# A nanobody against a DUF5615 domain-containing protein

The target is a DUF5615 domain-containing protein from Halobacteriales, possibly a single domain of it: MRIVADEHIPDRFVTALQSEGFDVVRAKDVLYESAPDSAILDYAVENGYVVLSEDEDFRKEVTDQSDHPGVIACNTRAKTGEVVSAIRSIERYAEDLSGSVVHVPGNWD

The starting design is a 114-residue nanobody (VHH): QVQLVETGGGLVQPGGSLRLSCTASGFTFRIYPMTWYRQAPGKQRELVAVIYAVGGRTNYTDSVRGRFTISRDNTKNMVYLQMNSLKPEDTAVYYCNVPPDNSWGQGTQVTVSS

Backbone model:
Amino acid sequence: MRIVADEHIPDRFVTALQSEGFDVVRAKDVLYESAPDSAILDYAVENGYVVLSEDEDFRKEVTDQSDHPGVIACNTRAKTGEVVSAIRSIERYAEDLSGSVVHVPGNWD
Amino acid sequence: QVQLVETGGGLVQPGGSLRLSCTASGFTFRIYPMTWYRQAPGKQRELVAVIYAVGGRTNYTDSVRGRFTISRDNTKNMVYLQMNSLKPEDTAVYYCNVPPDNSWGQGTQVTVSS
């Protein structure tokens, strides 16, 4: 799973994910600073990325667009370990994220 | 909160049919495979059927193949198990499950008896 993180994702989450072996890039590094959500989505579609975003940024616009590549909506106030563990679980057990918004860390036991 | 609630069990004669339902909430249902398990008294819980998220693919344990059909409805967050040609050995509590979930609900009792 390849991930593009928007500007609202804390550096500690990106660093922790990279340390766990995830292919994570920041939108500002592959596009430009403050790239709009549409540009991030277009980049994700073109390059086979799942978008990692803050919970509130993509909720309605993304869920209304059926052909998006998948969005992981992150609670940025959660503990880093819980976020990383939840993304690992999605990578391990989920099949196709296209058209879906998945909230992390979620409510798994 | 993740919840999986099984319904549709009951008492049925050999050769009869039942349709089980599983209502899912609290997670993104459409991206995960869903599974039915069963547990007979004094036995370990065993896999019955799997329905995958992509392509509508299914798999069954040998003892139910051809008699049971698993299906899903992603718009309602539901999984079904159509059970035909029921036998006494199908008597069990039936549970639905999703791989990240480590807990089990109450299940639904199926009893096949004269």

## The site

The nanobody faces a target helix carrying Tyr93, the following loop from Ala94 to Gly99, a strand from Ser100 to Val102, and the C-terminal residues Asn107, Trp108 and Asp109. The binder's CDR1 lies across the loop and strand, CDR2 meets target Glu95, and CDR3 rests on target Tyr93 and Trp108. Both chains are numbered sequentially, without an antibody numbering scheme.

All structures and effects described here come from comparing computed models, and none is measured. Each round changes the template, meaning the best design so far, and is judged against it.

## CDR3 and binder Pro33

Round 1 combines P99E and S103G, and is predicted to diminish binding sharply. In the template, binder Pro99 packs on target Tyr93, while binder Ser103 only grazes target Asp109. The variant has no reliable placement on the target. Glutamate puts a charge where a nonpolar ring meets an aromatic one, and both changes loosen the backbone, so either could contribute.

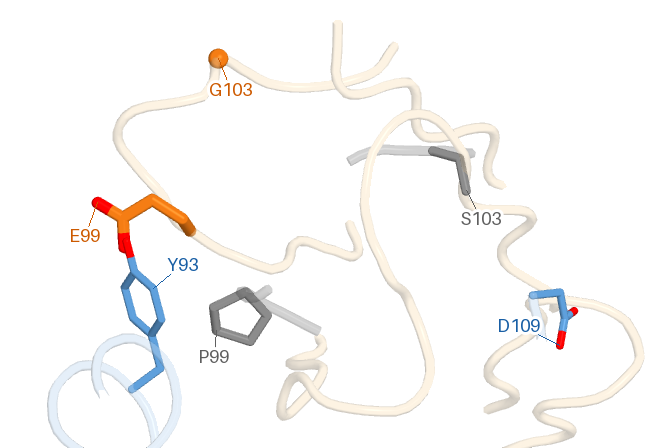
P99E and S103G near target Tyr93 and Asp109, with old side chains in gray, new ones in orange and target residues in blue. These views use one predicted model apiece and draw its polar contacts as dashes; the text counts only contacts that most of the models share.

Round 2 pairs P33L with P100F, and predicted binding falls steeply. Binder Pro33 lies against target Glu95, and binder Pro100 against target Tyr93 and Trp108. With both replaced, the model finds no convincing arrangement. The new side chains are hydrophobic but larger, and they lack proline's hold on the backbone. This round cannot separate their effects.

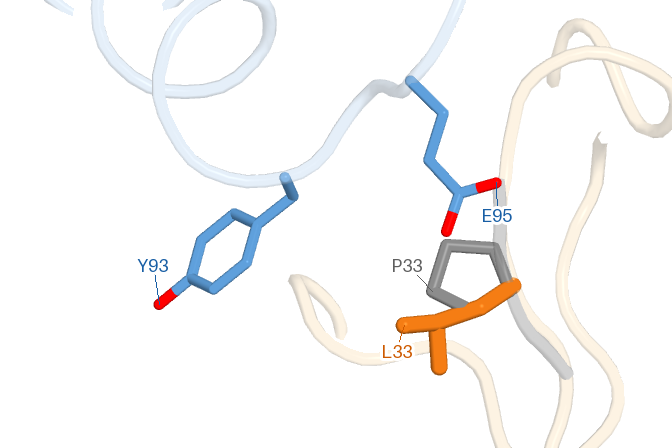
P33L near target Tyr93 and Glu95, with the variant laid onto the earlier design's pose.

Round 3 makes the single change N102G, which is predicted to diminish binding, though less severely. Binder Asn102 hardly reaches target Asp109, yet the glycine variant has no dependable pose. So faint a contact does not explain the result. Added flexibility in CDR3 is one possibility.

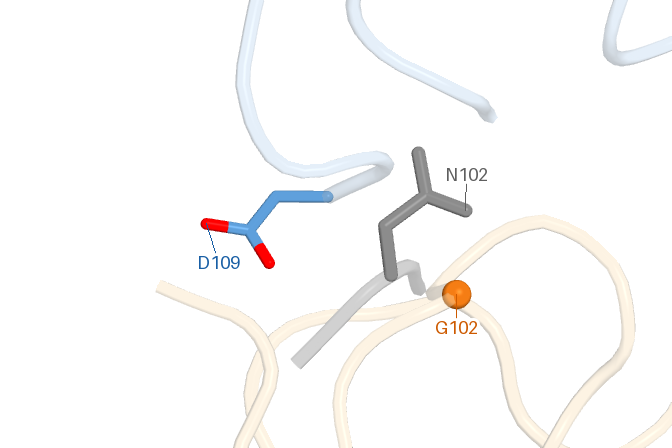
N102G beside target Asp109.

Round 4 tests P33L alone, and the computed loss of binding is large. Where binder Pro33 packs on target Glu95, leucine leaves the complex without a well-defined pose. This change is therefore enough to account for round 2, and the effect of P100F remains unknown. The starting design is still the template.

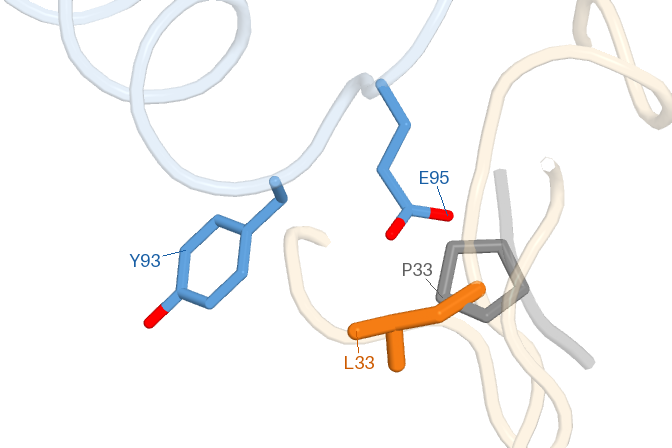
P33L beside target Tyr93 and Glu95.

## CDR2 and target Glu95

Round 5 introduces Y52H and R57H, which together are predicted to boost binding. Binder Tyr52 only packs on target Glu95, whereas His52 keeps that packing and adds a hydrogen bond. Nearby, binder Val54 gains contact with target Asp96. Position 57 makes no lasting target contact as either arginine or histidine.

The shorter histidine ring may place a donor where the glutamate can use it. That makes Y52H the likelier cause, although neither change is tested alone. Both are carried forward in the new template.

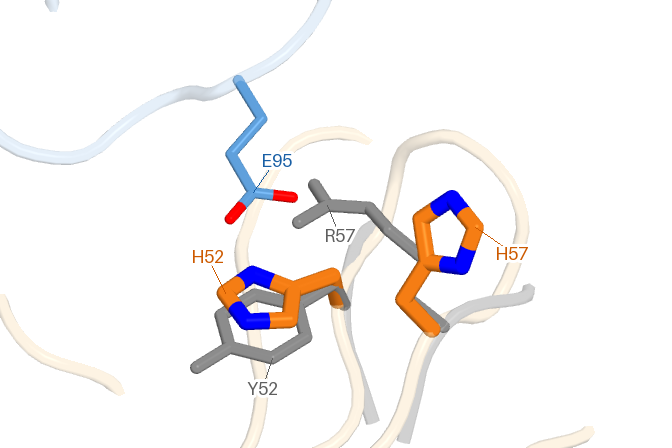
Y52H and R57H, shown with target Glu95.

## Around target Trp108 and Asp109

In round 6, V98W and P100M are predicted to diminish binding greatly. Binder Val98 and Pro100 both pack on target Trp108, and Pro100 also touches target Tyr93. The variant cannot be placed with confidence. Two compact side chains give way to a bulky ring and a long flexible chain, which may crowd the target's aromatic residues.

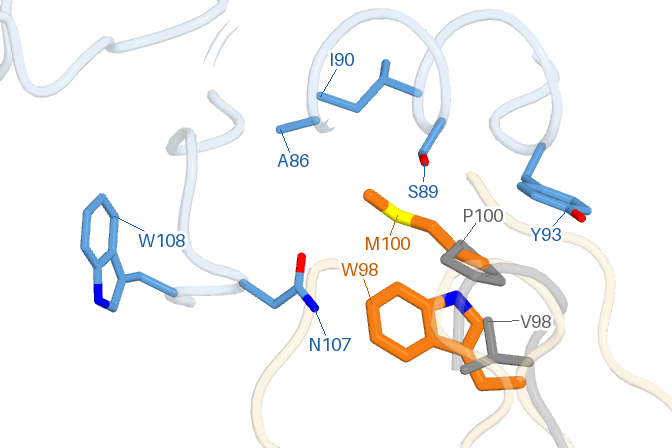
V98W and P100M among target Ser89, Ile90, Tyr93, Asn107 and Trp108.

Round 7 makes D101R, and a boost in predicted binding follows. Binder Asp101 packs on target Trp108, and in the starting model it also sits near the like charge of target Asp109. Arg101 trades that packing for a salt bridge with Asp109, and binder Ser103 now hydrogen bonds to the same residue.

Since this change is made alone, the gain belongs to it, most plausibly because an acidic neighbor of Asp109 becomes a complementary one. D101R joins Y52H and R57H in the template.

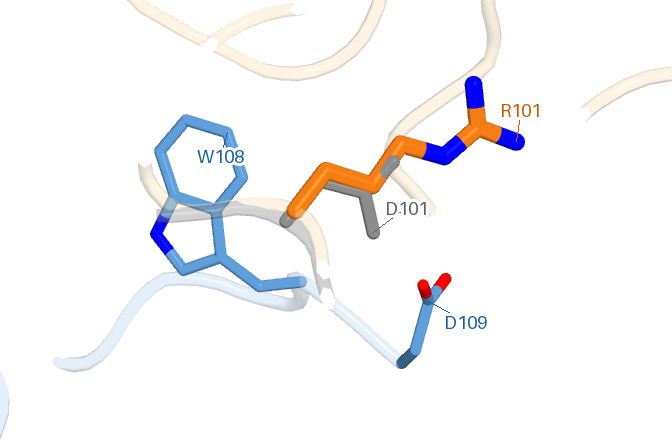
D101R beside target Trp108 and Asp109.

Round 8 applies F27T and R101S, at a heavy cost to predicted binding. Binder Phe27 packs on target Trp108, but the smaller Thr27 merely brushes target Asn107. Ser101 has no persistent contact, so the salt bridge to target Asp109 is gone.

The losses spread further. Binder Val2 leaves target Trp108, binder Thr28 loses its hydrogen bond to the backbone of target Val101, and binder Val54 loses its backbone hydrogen bond to target Glu95. Removing an aromatic contact and a charge pair together seems to loosen the whole interface, with the share of each unresolved.

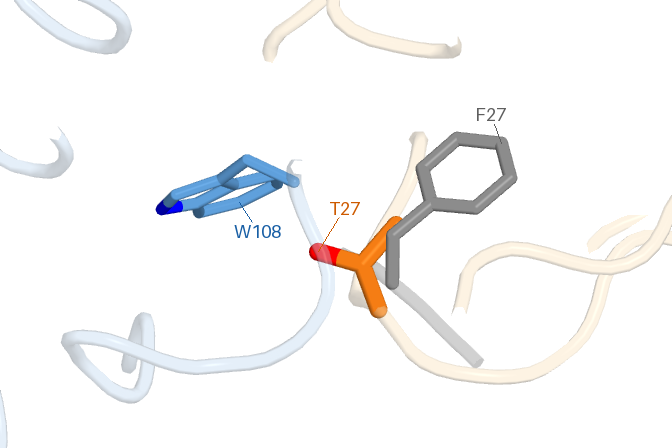
F27T beside target Trp108.

## CDR1 and its neighbors across the site

With R30Q and Y32F, round 9 is predicted to diminish binding substantially. Binder Arg30 hydrogen bonds to target Ser100 and to the backbone of target Ser98 and Gly99. Binder Tyr32 packs on target Tyr93, Ala94 and Trp108. Although both changes look mild, no trustworthy pose emerges. Glutamine has less reach and fewer donors than arginine, and phenylalanine lacks the tyrosine hydroxyl, but their effects cannot be told apart here.

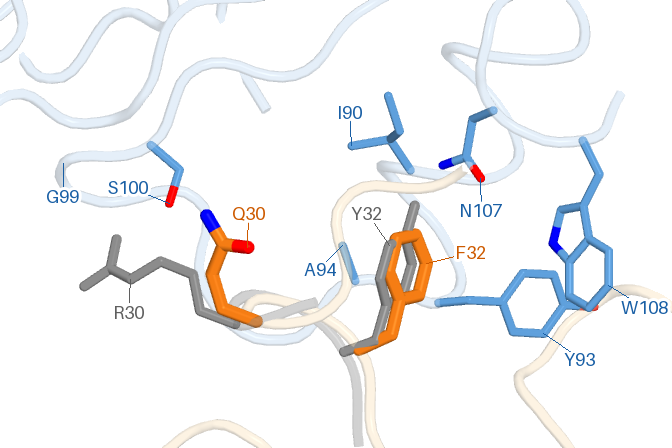
R30Q and Y32F with target Tyr93, Ala94, Gly99, Ser100 and Trp108.

Round 10 brings R30E and P99W, and modelled binding drops a long way. The binding arrangement becomes uncertain. Glutamate cannot donate the hydrogen bonds that binder Arg30 offers the target loop, and tryptophan needs far more room than binder Pro99 occupies against target Tyr93. Either mismatch could be responsible.

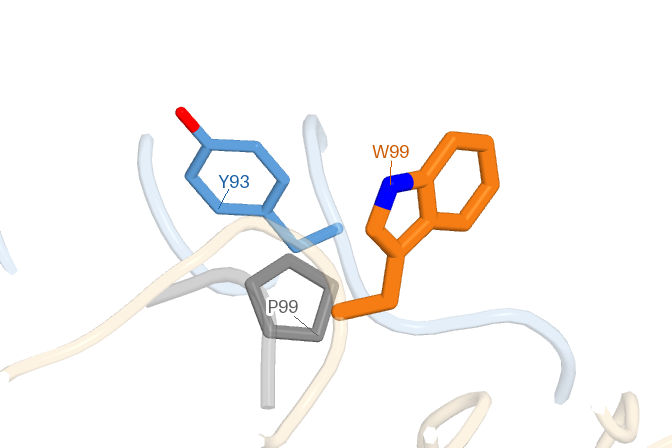
P99W near target Tyr93, with the variant laid onto the earlier design's pose.

Round 11 changes only Y32R, which is expected to diminish binding severely. Binder Tyr32 presents a flat ring to target Tyr93, Ala94 and Trp108, and the arginine variant settles into no clear pose. Arginine can pair with aromatic rings in other settings, but a flexible, charged chain appears to suit this largely nonpolar patch poorly.

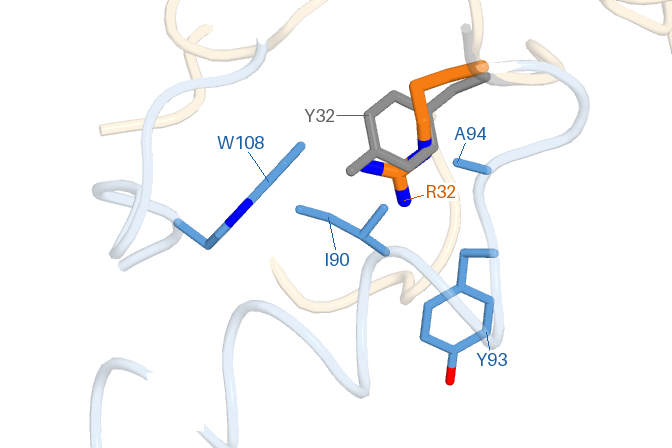
Y32R near target Ile90, Tyr93, Ala94 and Trp108, with the variant laid onto the earlier design's pose.

Round 12 combines Y32M and P33M, for a large predicted decline in binding. The model no longer supports a definite pose, so neither binder Tyr32's contacts with the aromatic patch nor binder Pro33's contact with target Glu95 can be counted on. Methionine is nonpolar, but two flexible chains may be unable to reproduce the shape of two rings.

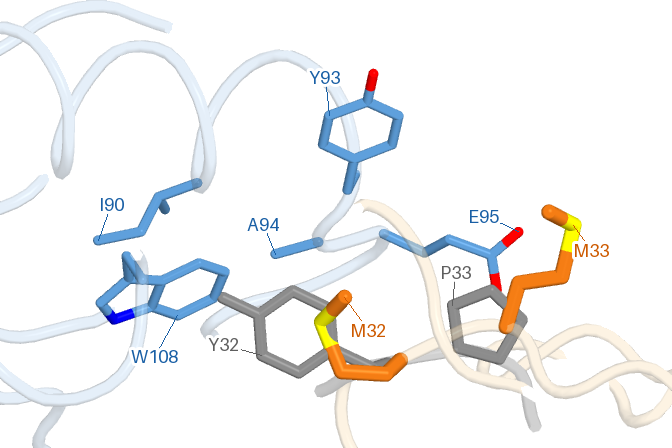
Y32M and P33M with target Ile90, Tyr93, Ala94, Glu95 and Trp108.

In round 13, I31L and V54F leave predicted binding far weaker. Binder Ile31 packs on target Ala94, Asp96, Leu97 and Val102, and shares a backbone-to-backbone hydrogen bond with target Glu95. Binder Val54 packs on Glu95 and Asp96, and its backbone also bonds to Glu95. The variant's position is unresolved. Leucine moves the branch point and phenylalanine adds bulk, so either might disturb the close fit to the target loop.

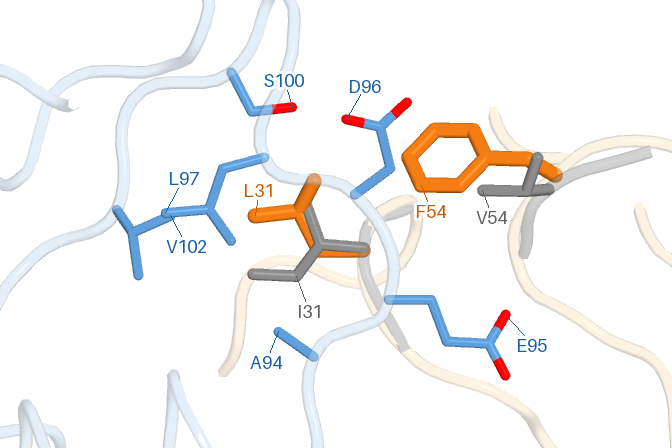
I31L and V54F near target Ala94 to Leu97, Ser100 and Val102, with the variant laid onto the earlier design's pose.

Round 14 tries R30L with S103H, and the pair is predicted to diminish binding greatly. No reliable complex is found. Leucine's side chain cannot replace binder Arg30's hydrogen bonds to the target loop, and histidine may be too large to copy binder Ser103's bond to target Asp109. Every Arg30 replacement so far loses heavily, but each comes with a second change, so the case for arginine is suggestive only.

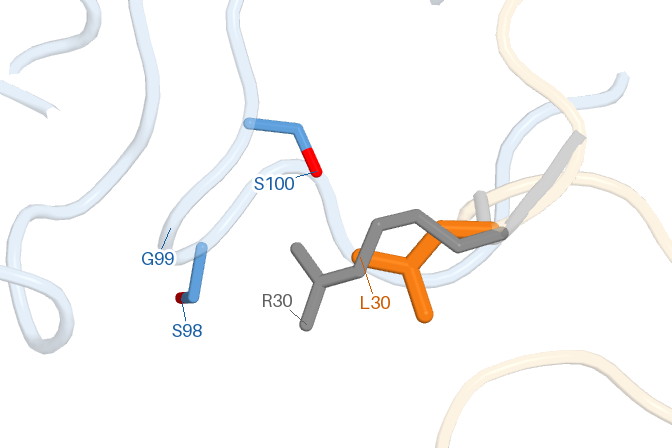
R30L near target Ser98, Gly99 and Ser100, with the variant laid onto the earlier design's pose.

Round 15 makes I31R by itself, and computed binding suffers badly. Binder Ile31 nestles among target Ala94, Asp96, Leu97 and Val102, whereas the arginine variant lacks a credible pose. The nearby target acids evidently do not compensate. The position probably needs a compact nonpolar shape, and round 13 hints that even leucine may not supply it.

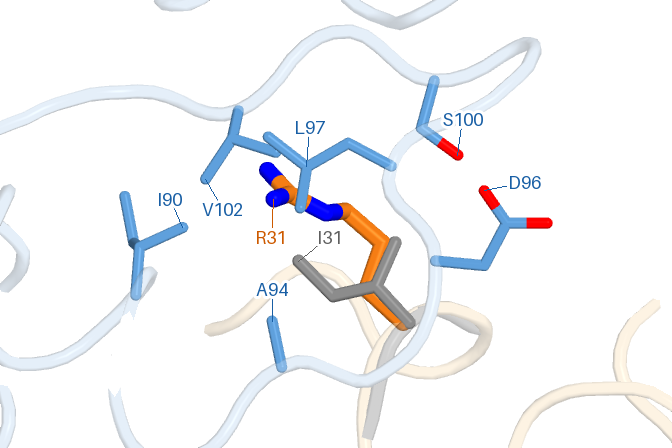
I31R near target Ile90, Ala94, Asp96, Leu97, Ser100 and Val102, with the variant laid onto the earlier design's pose.

Round 16 pairs F27L with P100Q, giving a steep fall in predicted binding. Binder Phe27 and Pro100 both rest on target Trp108, with Pro100 reaching target Tyr93 as well. The variant has no assured placement. Leucine gives up an aromatic face and glutamine replaces a rigid nonpolar ring with a polar chain, so both plausibly fit the tryptophan less well.

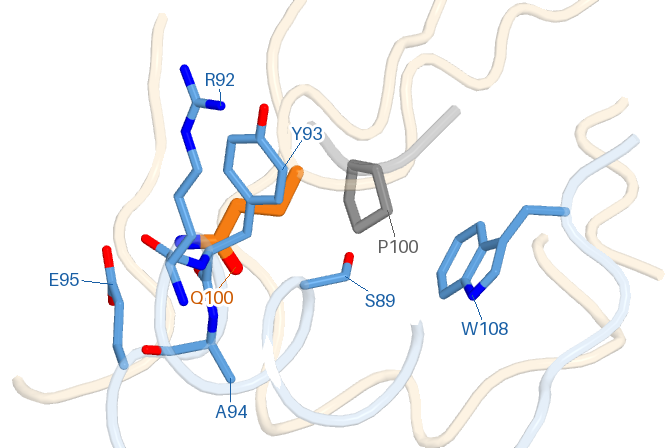
P100Q near target Arg92, Tyr93, Ala94, Glu95 and Trp108, with the variant laid onto the earlier design's pose.

## The edge facing target Glu95

In round 17, P33I is predicted to diminish binding by a wide margin. Binder Ile33 still packs on target Glu95, just as proline does, so the contacts do not account for the loss. Proline's small size or its constraint on the CDR1 backbone may matter more than the contact itself.

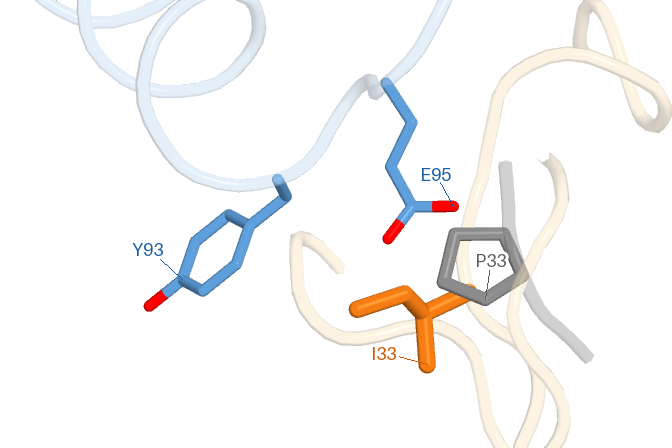
P33I beside target Tyr93 and Glu95.

Round 18 makes A53M, and predicted binding is much reduced. Binder Ala53 packs on target Glu95 and hydrogen bonds to it through the backbone. With methionine, the model cannot settle on a pose. A backbone bond requires close approach, which a longer side chain probably obstructs.

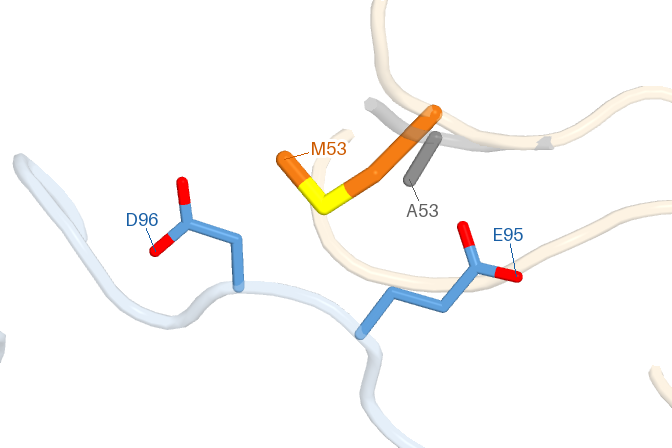
A53M near target Glu95 and Asp96, with the variant laid onto the earlier design's pose.

Round 19 tests P33Y, which is computed to diminish binding strongly. Binder Tyr33 retains the proline's packing on target Glu95, so again the contacts offer no explanation. Leucine, isoleucine and tyrosine each lose heavily here as single changes. All are larger and lack proline's backbone ring, leaving both size and loop shape as possible reasons.

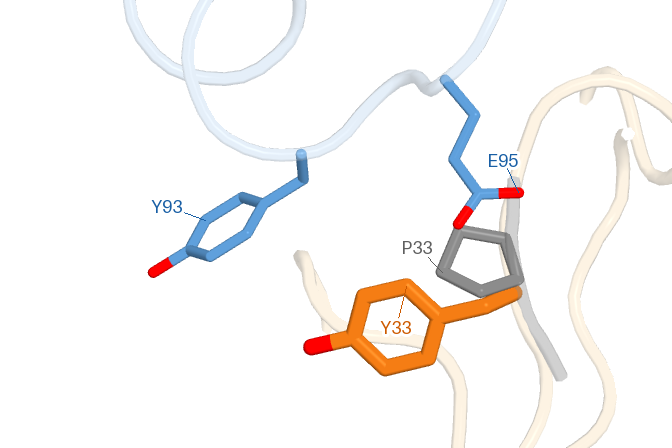
P33Y beside target Tyr93 and Glu95.

## The resulting design

The best design overall is the template from round 7, carrying Y52H, R57H and D101R. Its interface is modelled with confidence, and it is predicted to bind far better than the starting design.

Its sequence is: QVQLVETGGGLVQPGGSLRLSCTASGFTFRIYPMTWYRQAPGKQRELVAVIHAVGGHTNYTDSVRGRFTISRDNTKNMVYLQMNSLKPEDTAVYYCNVPPRNSWGQGTQVTVSS

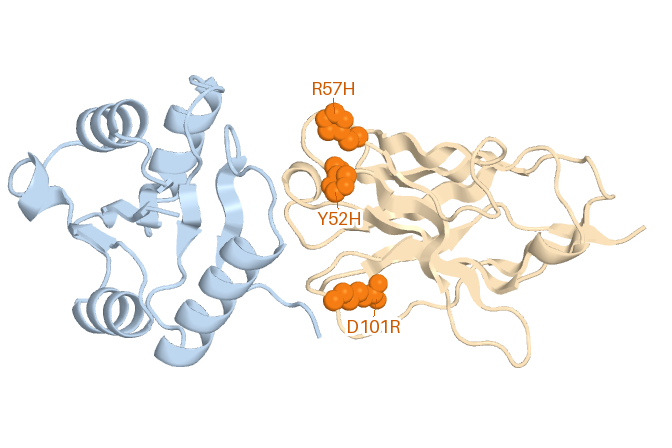
The whole final complex, with the target in pale blue, the binder in pale orange and the side chains that differ from the start as orange spheres.

## What this target wants

The predictions favor a close-fitting nonpolar center with polar partners for the acids on either side. Target Tyr93 and Trp108 are covered by binder Phe27, Tyr32, Val98, Pro99 and Pro100, with framework Val2 also on the tryptophan. Binder Ile31 fills the space by target Leu97 and Val102. Single changes argue against arginine at 31 and 32, while the evidence for the other central residues comes from paired changes or contacts alone.

At target Asp109, the models prefer a positive side chain at binder position 101, supported by a hydrogen bond from Ser103. At target Glu95, they favor a donor such as binder His52, a small residue at 53, proline at 33, and close backbone approach from 31, 53 and 54. The target's Ser98 to Ser100 stretch appears to suit a long donor such as binder Arg30. His57 has no demonstrated role.

The predictions count against extra bulk at binder positions 33 and 53, glycine at 102, an acid facing target Asp109, and charged side chains in the nonpolar center. Every variant that replaces one of the binder's interface prolines fares much worse, so the safest course by these models is to keep the loop shapes and improve the polar contacts at the rim.